Scientist: The surface this minibinder covers on its target, single-strand binding protein, consists mostly of strands and their connecting loops.

The target sequence is: MEITGKLLKKSEIRQPSETFTVQEFYLDCSRYDQITGQKRENILKFQVTGSKIDTVLSKVNNGDLVNVFFNVKGRFWEKETEGEVKKGHSQSLDAWRIDIKQPSNGETIEYEDDDLPF

The starting binder is: SNLSVKEAIALMEKEMYKIFDEYAKRMKKKKEKGMSDEEFEDALSDVYNEMMSIFDFFKEEVKKDPKNAEKLVKMYVKYLEQVVNQ

Structure prediction before any mutation:
Amino acid sequence: MEITGKLLKKSEIRQPSETFTVQEFYLDCSRYDQITGQKRENILKFQVTGSKIDTVLSKVNNGDLVNVFFNVKGRFWEKETEGEVKKGHSQSLDAWRIDIKQPSNGETIEYEDDDLPF
Amino acid sequence: SNLSVKEAIALMEKEMYKIFDEYAKRMKKKKEKGMSDEEFEDALSDVYNEMMSIFDFFKEEVKKDPKNAEKLVKMYVKYLEQVVNQ
């Protein structure tokens, strides 16, 4: 699957084990109504794992207009402890390629660093 | 038994990394017996994603019920053990 948007921010690279690294990023895929100019917000969180971090994400900067190629993964989980059952759902957007369509050239992004989770 | 919300979240993250690292070492041994690089990376990613989904659930539970933060952290750890043993 692929989607075009503006890169907002990359997380620090996390390394939970010797053999596993992960980096996350937010992509602004918001659209504007052509008649009213009203923003339809759509901010997506992607992840990149392993060696792909260097080849996919290292060259991309905040504010770049990019095309992101990704897979979607999702699964239910159910766990029980002390007779109490909890259920949930896991979903991720796993990026495997990013093409820079237009470099930022110092353009200001709409979101401030303190508005973002990471 | 008086963990702050911030301390509880930090402890959950520490325990998640510990348990994930132990799992990753076991999966490395399985990879040496004929698992492909792709299968290995997929297995680690799937477990990480599940651990993070459960983390987000318990992070919200701790914020809602800070008096039970220590109990919630212990429940999180038990859930992670189920993730890596399934």

Colleague: All the structures and effects on binding here are computed, not measured. Each mutant is built on the running best, initially the starting binder, and compared with it.

Scientist: Binder Val47, in helix 2, makes no steady target contact. Does changing Val47 to Thr push affinity up or down?

Colleague: Neither way, the prediction suggests. Threonine is similar in size and also makes no lasting contact, so we keep valine.

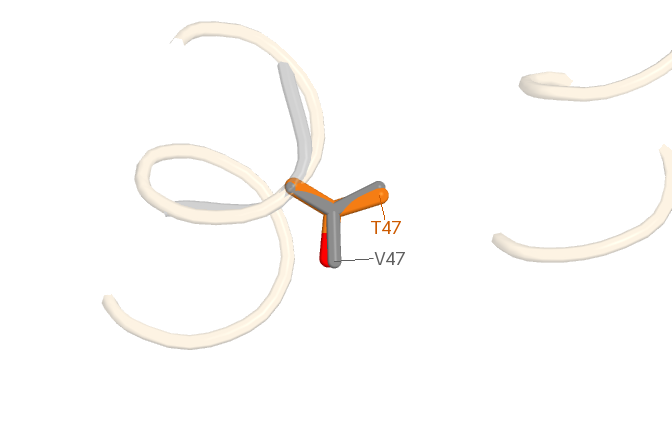
Val47 to Thr, with no target residue near enough to draw; close-ups show the old side chain gray, the new one orange and target residues blue. Throughout, dashed lines are the polar contacts of just the one model drawn; the text counts only contacts that most of the models share.

Scientist: Binder Ser53, in helix 2, hydrogen-bonds to target Trp77 and the His89 backbone, and rests against Ser90. Is Ser53 to Ala tolerated without loss of affinity?

Colleague: No, predicted affinity falls. Alanine keeps only the Ser90 contact. Without a hydroxyl it makes neither hydrogen bond, which probably explains the loss.

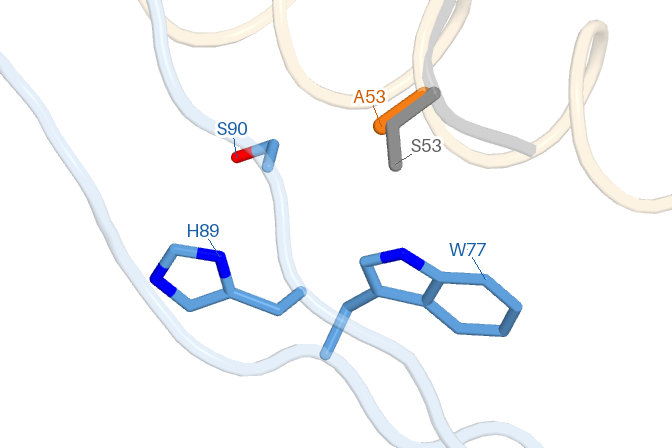
Ser53 to Ala, with target Trp77, His89 and Ser90.

Scientist: Binder Tyr79, in helix 3, lies against target Trp77, Lys79, Thr81 and Lys86. Good or bad for binding: Tyr79 to Ile?

Colleague: Good, as modelled, so it becomes the running best. Isoleucine keeps only Lys79 and Thr81, but binder Lys71 and Met75 now reach target Glu84. Perhaps the smaller side chain lets the helix settle more favorably.

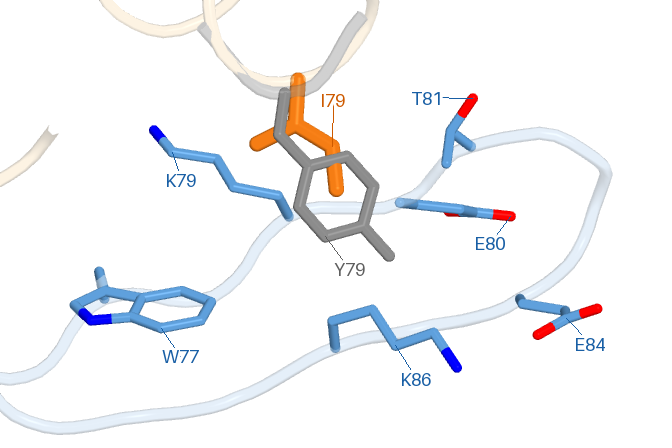
Tyr79 to Ile, with target Trp77, Lys79, Glu80, Thr81, Glu84 and Lys86.

Scientist: Binder Phe40, in helix 2, touches target Thr19. Does Phe40 to Tyr undermine what the running best does well?

Colleague: No, it is predicted to keep pace. Tyrosine holds the contact and adds a hydrogen bond to Thr19, which may be worth little more than bonding to water. Phenylalanine stays.

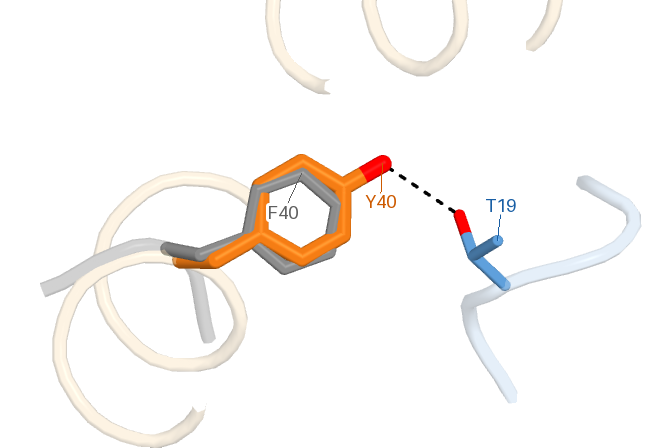
Phe40 to Tyr, with target Thr19.

Scientist: Binder Lys78, in helix 3, forms a salt bridge with target Glu82. Tell me if Lys78 to Phe compromises binding.

Colleague: Yes, computed binding suffers. The ring meets target Thr81 but cannot pair with a charge. Binder Lys71 switches to Glu82, and both it and Met75 leave Glu84. This acidic patch seems to prefer lysine.

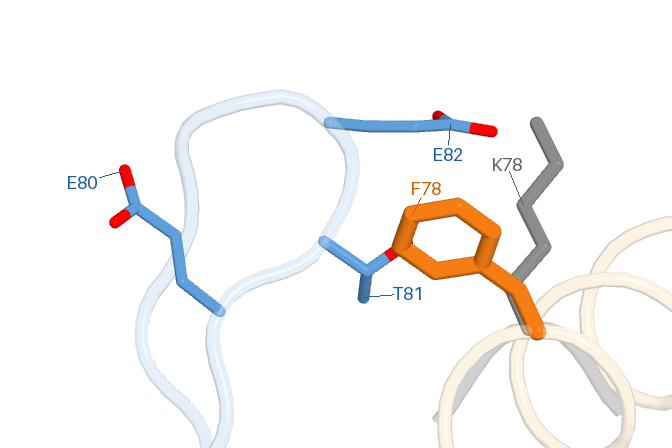
Lys78 to Phe, with target Glu80, Thr81 and Glu82.

Scientist: With Ile79 in place, binder Ser53 still bonds to target Trp77 and His89 and touches Ser90. To decide what to keep, should Ser53 to Ala bind worse than this running best?

Colleague: Yes, it is expected to bind worse. Both hydrogen bonds vanish again, as does the one from binder Asn49 to target Ser92. The hydroxyl appears to matter in both backgrounds.

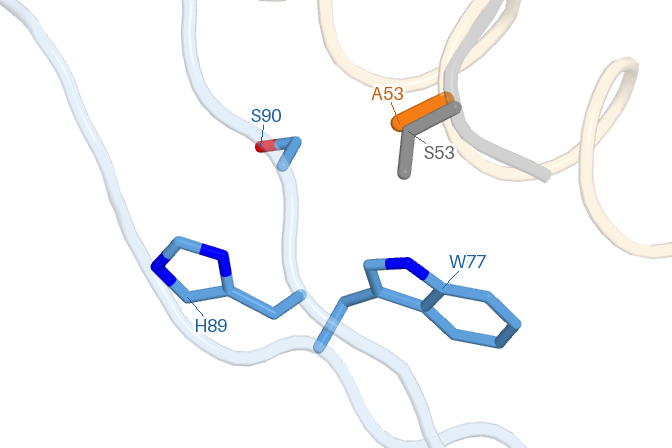
Ser53 to Ala, with target Trp77, His89 and Ser90.

Scientist: Binder Tyr48, in helix 2, hydrogen-bonds to target Arg14 and nestles against target Pro16, Phe20 and Val22. Which way does Tyr48 to Leu push affinity?

Colleague: Sharply down, in the prediction. Of those partners, leucine retains only Phe20. It is hydrophobic, but probably too short to cover the patch as the ring does.

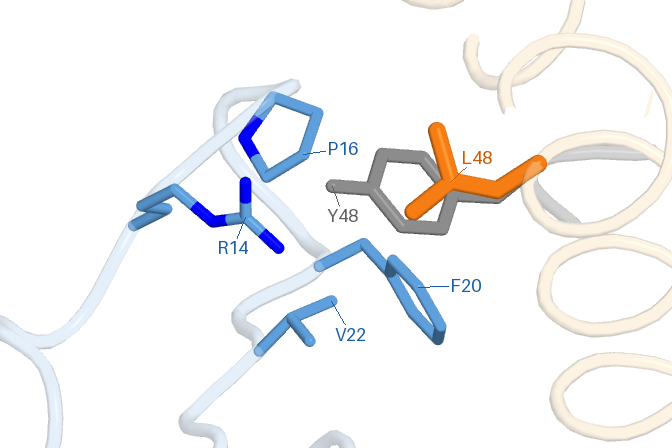
Tyr48 to Leu, with target Arg14, Pro16, Phe20 and Val22.

Scientist: Next door, binder Asn49 hydrogen-bonds to target Gln47 and Ser92. Is Asn49 to Ser tolerated?

Colleague: No, modelled affinity is lower. Serine bonds only to Gln47, and binder Tyr48 loses its bond to target Arg14. The longer amide, both donor and acceptor, seems better able to bridge two polar partners.

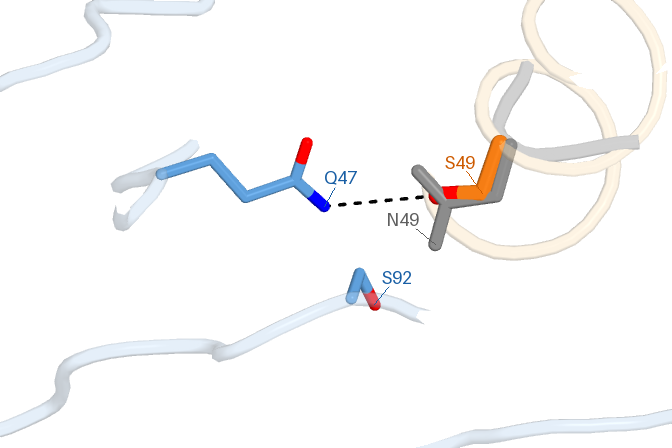
Asn49 to Ser, with target Gln47 and Ser92.

Scientist: Binder Ser45, in helix 2, sits against target Phe20. Is Ser45 to Asn good or bad for binding?

Colleague: Neither, by the prediction. Asparagine trades that contact for hydrogen bonds to target Gln47 and Asp94. The exchange apparently evens out, so the running best stands.

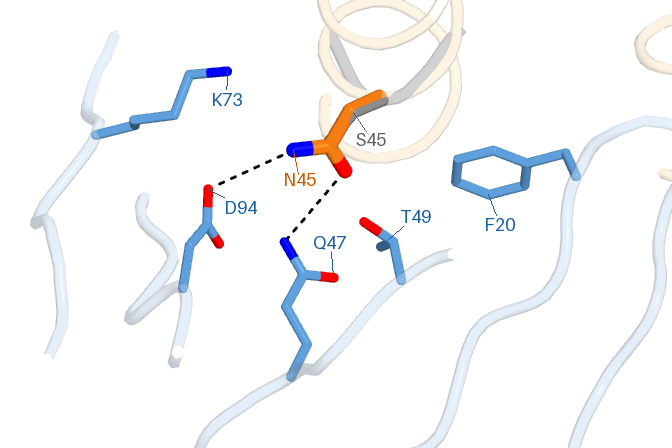
Ser45 to Asn, with target Phe20, Gln47, Thr49, Lys73 and Asp94.

Scientist: Back to binder Tyr48, with its target partners Arg14, Pro16, Phe20 and Val22. Does Tyr48 to Arg undermine the running best?

Colleague: Yes, predicted binding weakens. Arginine reaches Phe20 and Val22 but loses Pro16 and brings positive charge near Arg14. Repulsion probably contributes, and neither replacement reproduces the ring's coverage.

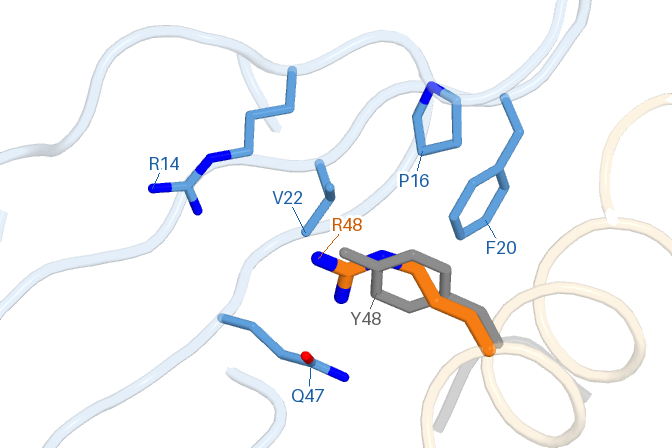
Tyr48 to Arg, with target Arg14, Pro16, Phe20, Val22 and Gln47.

Scientist: Binder Glu50, in helix 2, leans on target Trp77 and forms a salt bridge with target Lys79. Does Glu50 to Asn compromise binding?

Colleague: Yes, severely, as computed. Asparagine only grazes target Trp77 and Ser90, and the salt bridge is gone. Length and charge are removed together, so either or both could be responsible.

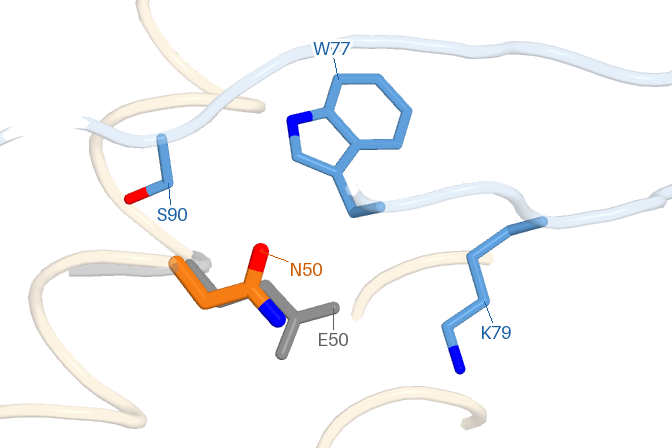
Glu50 to Asn, with target Trp77, Lys79 and Ser90.

Scientist: The binder's own Phe20, in helix 1, contacts target Pro16, Ser17 and Phe20. Should the Phe20 to Trp mutant bind worse than the running best?

Colleague: Yes, worse is the expectation. Tryptophan keeps those partners and even hydrogen-bonds to Ser17, while binder Asp21 loses touch with that serine. The contacts don't clearly explain the decline, though the larger ring may fit awkwardly.

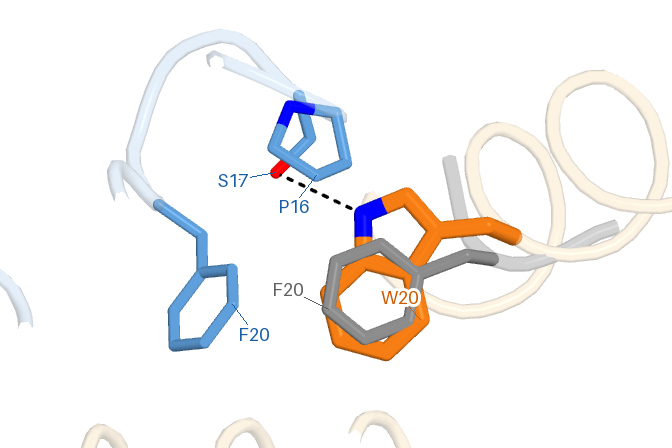
Binder Phe20 to Trp, with target Pro16, Ser17 and Phe20.

Scientist: Binder Ser45 still touches target Phe20. What is your view on Ser45 to Ile: affinity up or down?

Colleague: Up, in the prediction, making this the running best. Isoleucine contacts both Phe20 and target Thr49, although binder Tyr48 loses its bond to target Arg14. Added nonpolar contact seems to pay here where asparagine's hydrogen bonds did not.

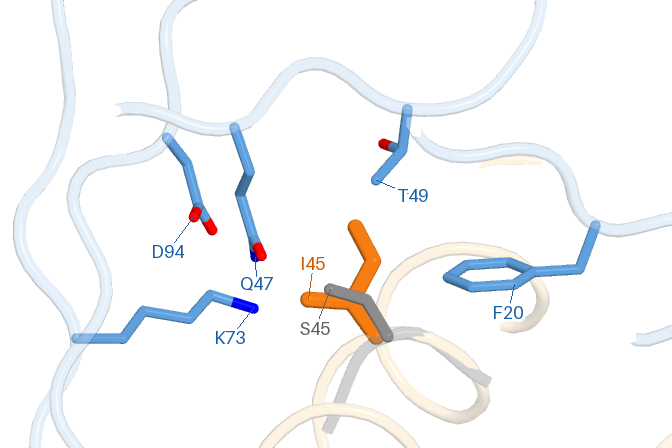
Ser45 to Ile, with target Phe20, Gln47, Thr49, Lys73 and Asp94.

Scientist: Binder Phe57, in helix 2, rests on target Trp77 and Lys86. Can Phe57 to Gln be made without losing affinity?

Colleague: Yes, and predicted affinity even improves, so we carry it forward. Glutamine stays against Trp77 and hydrogen-bonds to the target's Lys87 backbone. Binder Glu61 now forms a salt bridge with Lys86, which binder Tyr76 and Ile79 also touch. Removing the ring may make room for these contacts.

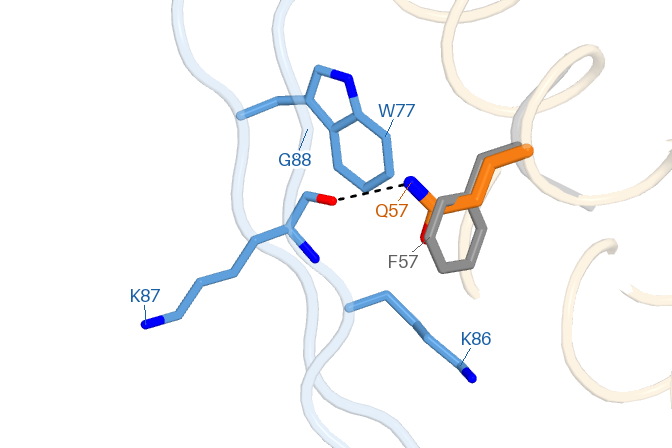
Phe57 to Gln, with target Trp77, Lys86, Lys87 and Gly88.

Scientist: Binder Asp42, in helix 2, has a salt bridge to target Lys73. Good or bad for binding: Asp42 to Leu?

Colleague: Neither, as modelled. Leucine hardly reaches Lys73, so that bridge looks dispensable, perhaps because binder Asp46 pairs with the same lysine. Aspartate stays.

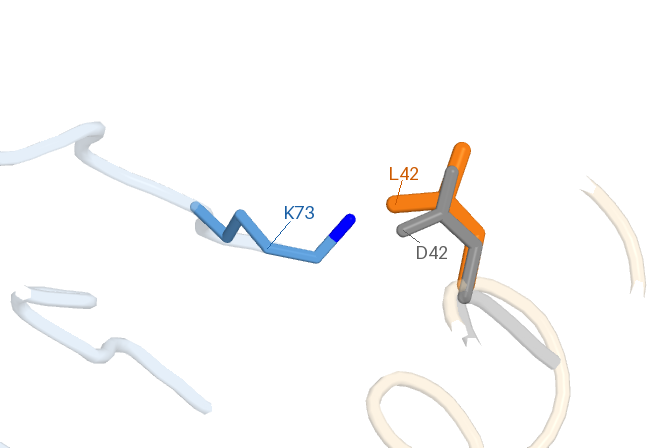
Asp42 to Leu, with target Lys73.

Scientist: That binder Asp46 pairs with both target Lys73 and Arg75. Does Asp46 to His undermine the running best?

Colleague: No, computed binding holds level. Histidine gives up the salt bridges but lies against Arg75 and hydrogen-bonds to it, which may compensate. Binder Ile45 also loses a contact with Lys73. We keep aspartate.

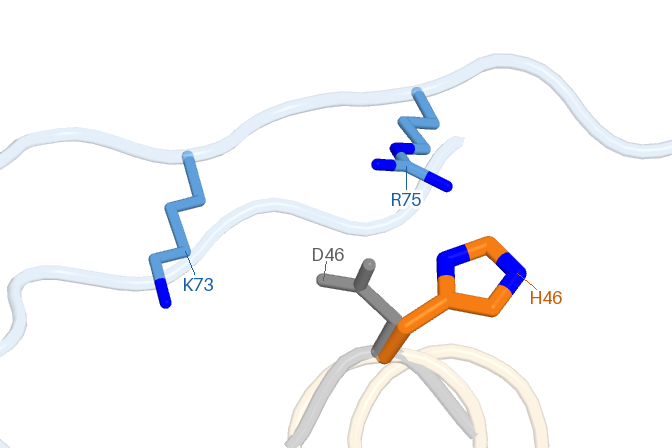
Asp46 to His, with target Lys73 and Arg75.

Scientist: Binder Asp21, in helix 1, touches target Ser17. Tell me whether Asp21 to Ser compromises binding.

Colleague: No, predicted binding is intact. Serine merely brushes target Pro16 and Ser17, suggesting the original contact adds little. The running best is unchanged.

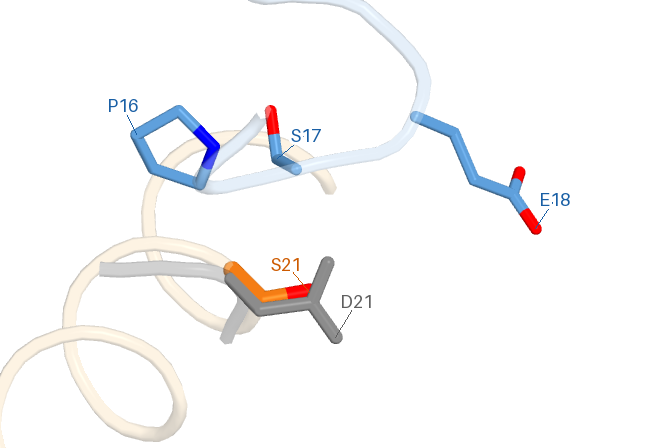
Asp21 to Ser, with target Pro16, Ser17 and Glu18.

Scientist: Binder Ile54, in helix 2, sits against target Trp77. Should the Ile54 to Phe mutant bind worse than the running best?

Colleague: Yes, it is predicted to bind far worse. Phenylalanine still touches Trp77, while binder Gln82 loses contact with target Lys79. That hardly explains so large a drop, though the ring may crowd its neighbors.

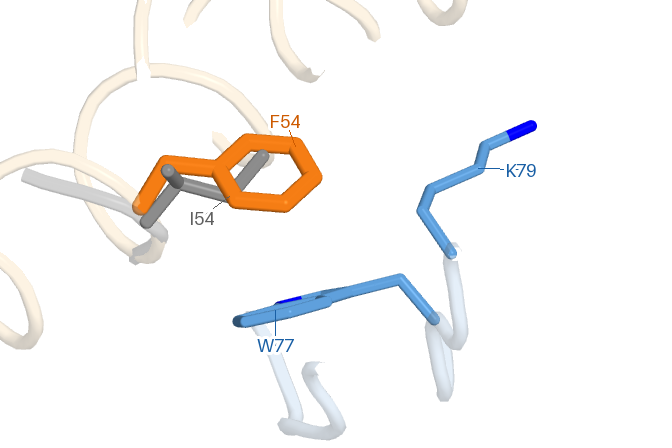
Ile54 to Phe, with target Trp77 and Lys79.

Scientist: Which design comes out best overall?

Colleague: The one combining Tyr79 to Ile, Ser45 to Ile and Phe57 to Gln. It is predicted to bind far better than the start, with a confidently modelled interface.

Its sequence is: SNLSVKEAIALMEKEMYKIFDEYAKRMKKKKEKGMSDEEFEDALIDVYNEMMSIFDQFKEEVKKDPKNAEKLVKMYVKILEQVVNQ

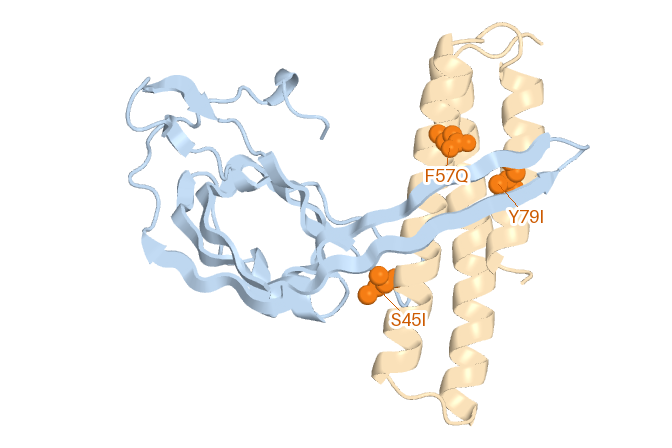
The final complex, with the target pale blue, the binder pale orange and side chains that differ from the start as orange spheres.

Scientist: So what does this target want from a binder?

Colleague: The predictions favor an interface carried mainly by binder helix 2. Over the target's patch of Pro16, Phe20 and Val22, they favor the binder's Tyr48 and Phe20 rings, with nonpolar Ile45 alongside. On the strands, they favor Asn49 bridging target Gln47 and Ser92, and the Ser53 hydroxyl bonding to target Trp77 and the His89 backbone.

Around that tryptophan, they favor long, acidic Glu50 reaching target Lys79, compact Ile54, and Gln57 bonding to the target backbone. In helix 3, they prefer Ile79 to tyrosine, and a positive Lys78 facing target Glu82.

They argue against larger rings at binder positions 20 and 54, positive charge near target Arg14, and shorter side chains at binder positions 48, 49 and 50. Binder positions 21, 40, 42, 46 and 47 tolerate the changes tried, and an extra hydrogen bond does not reliably improve predicted binding.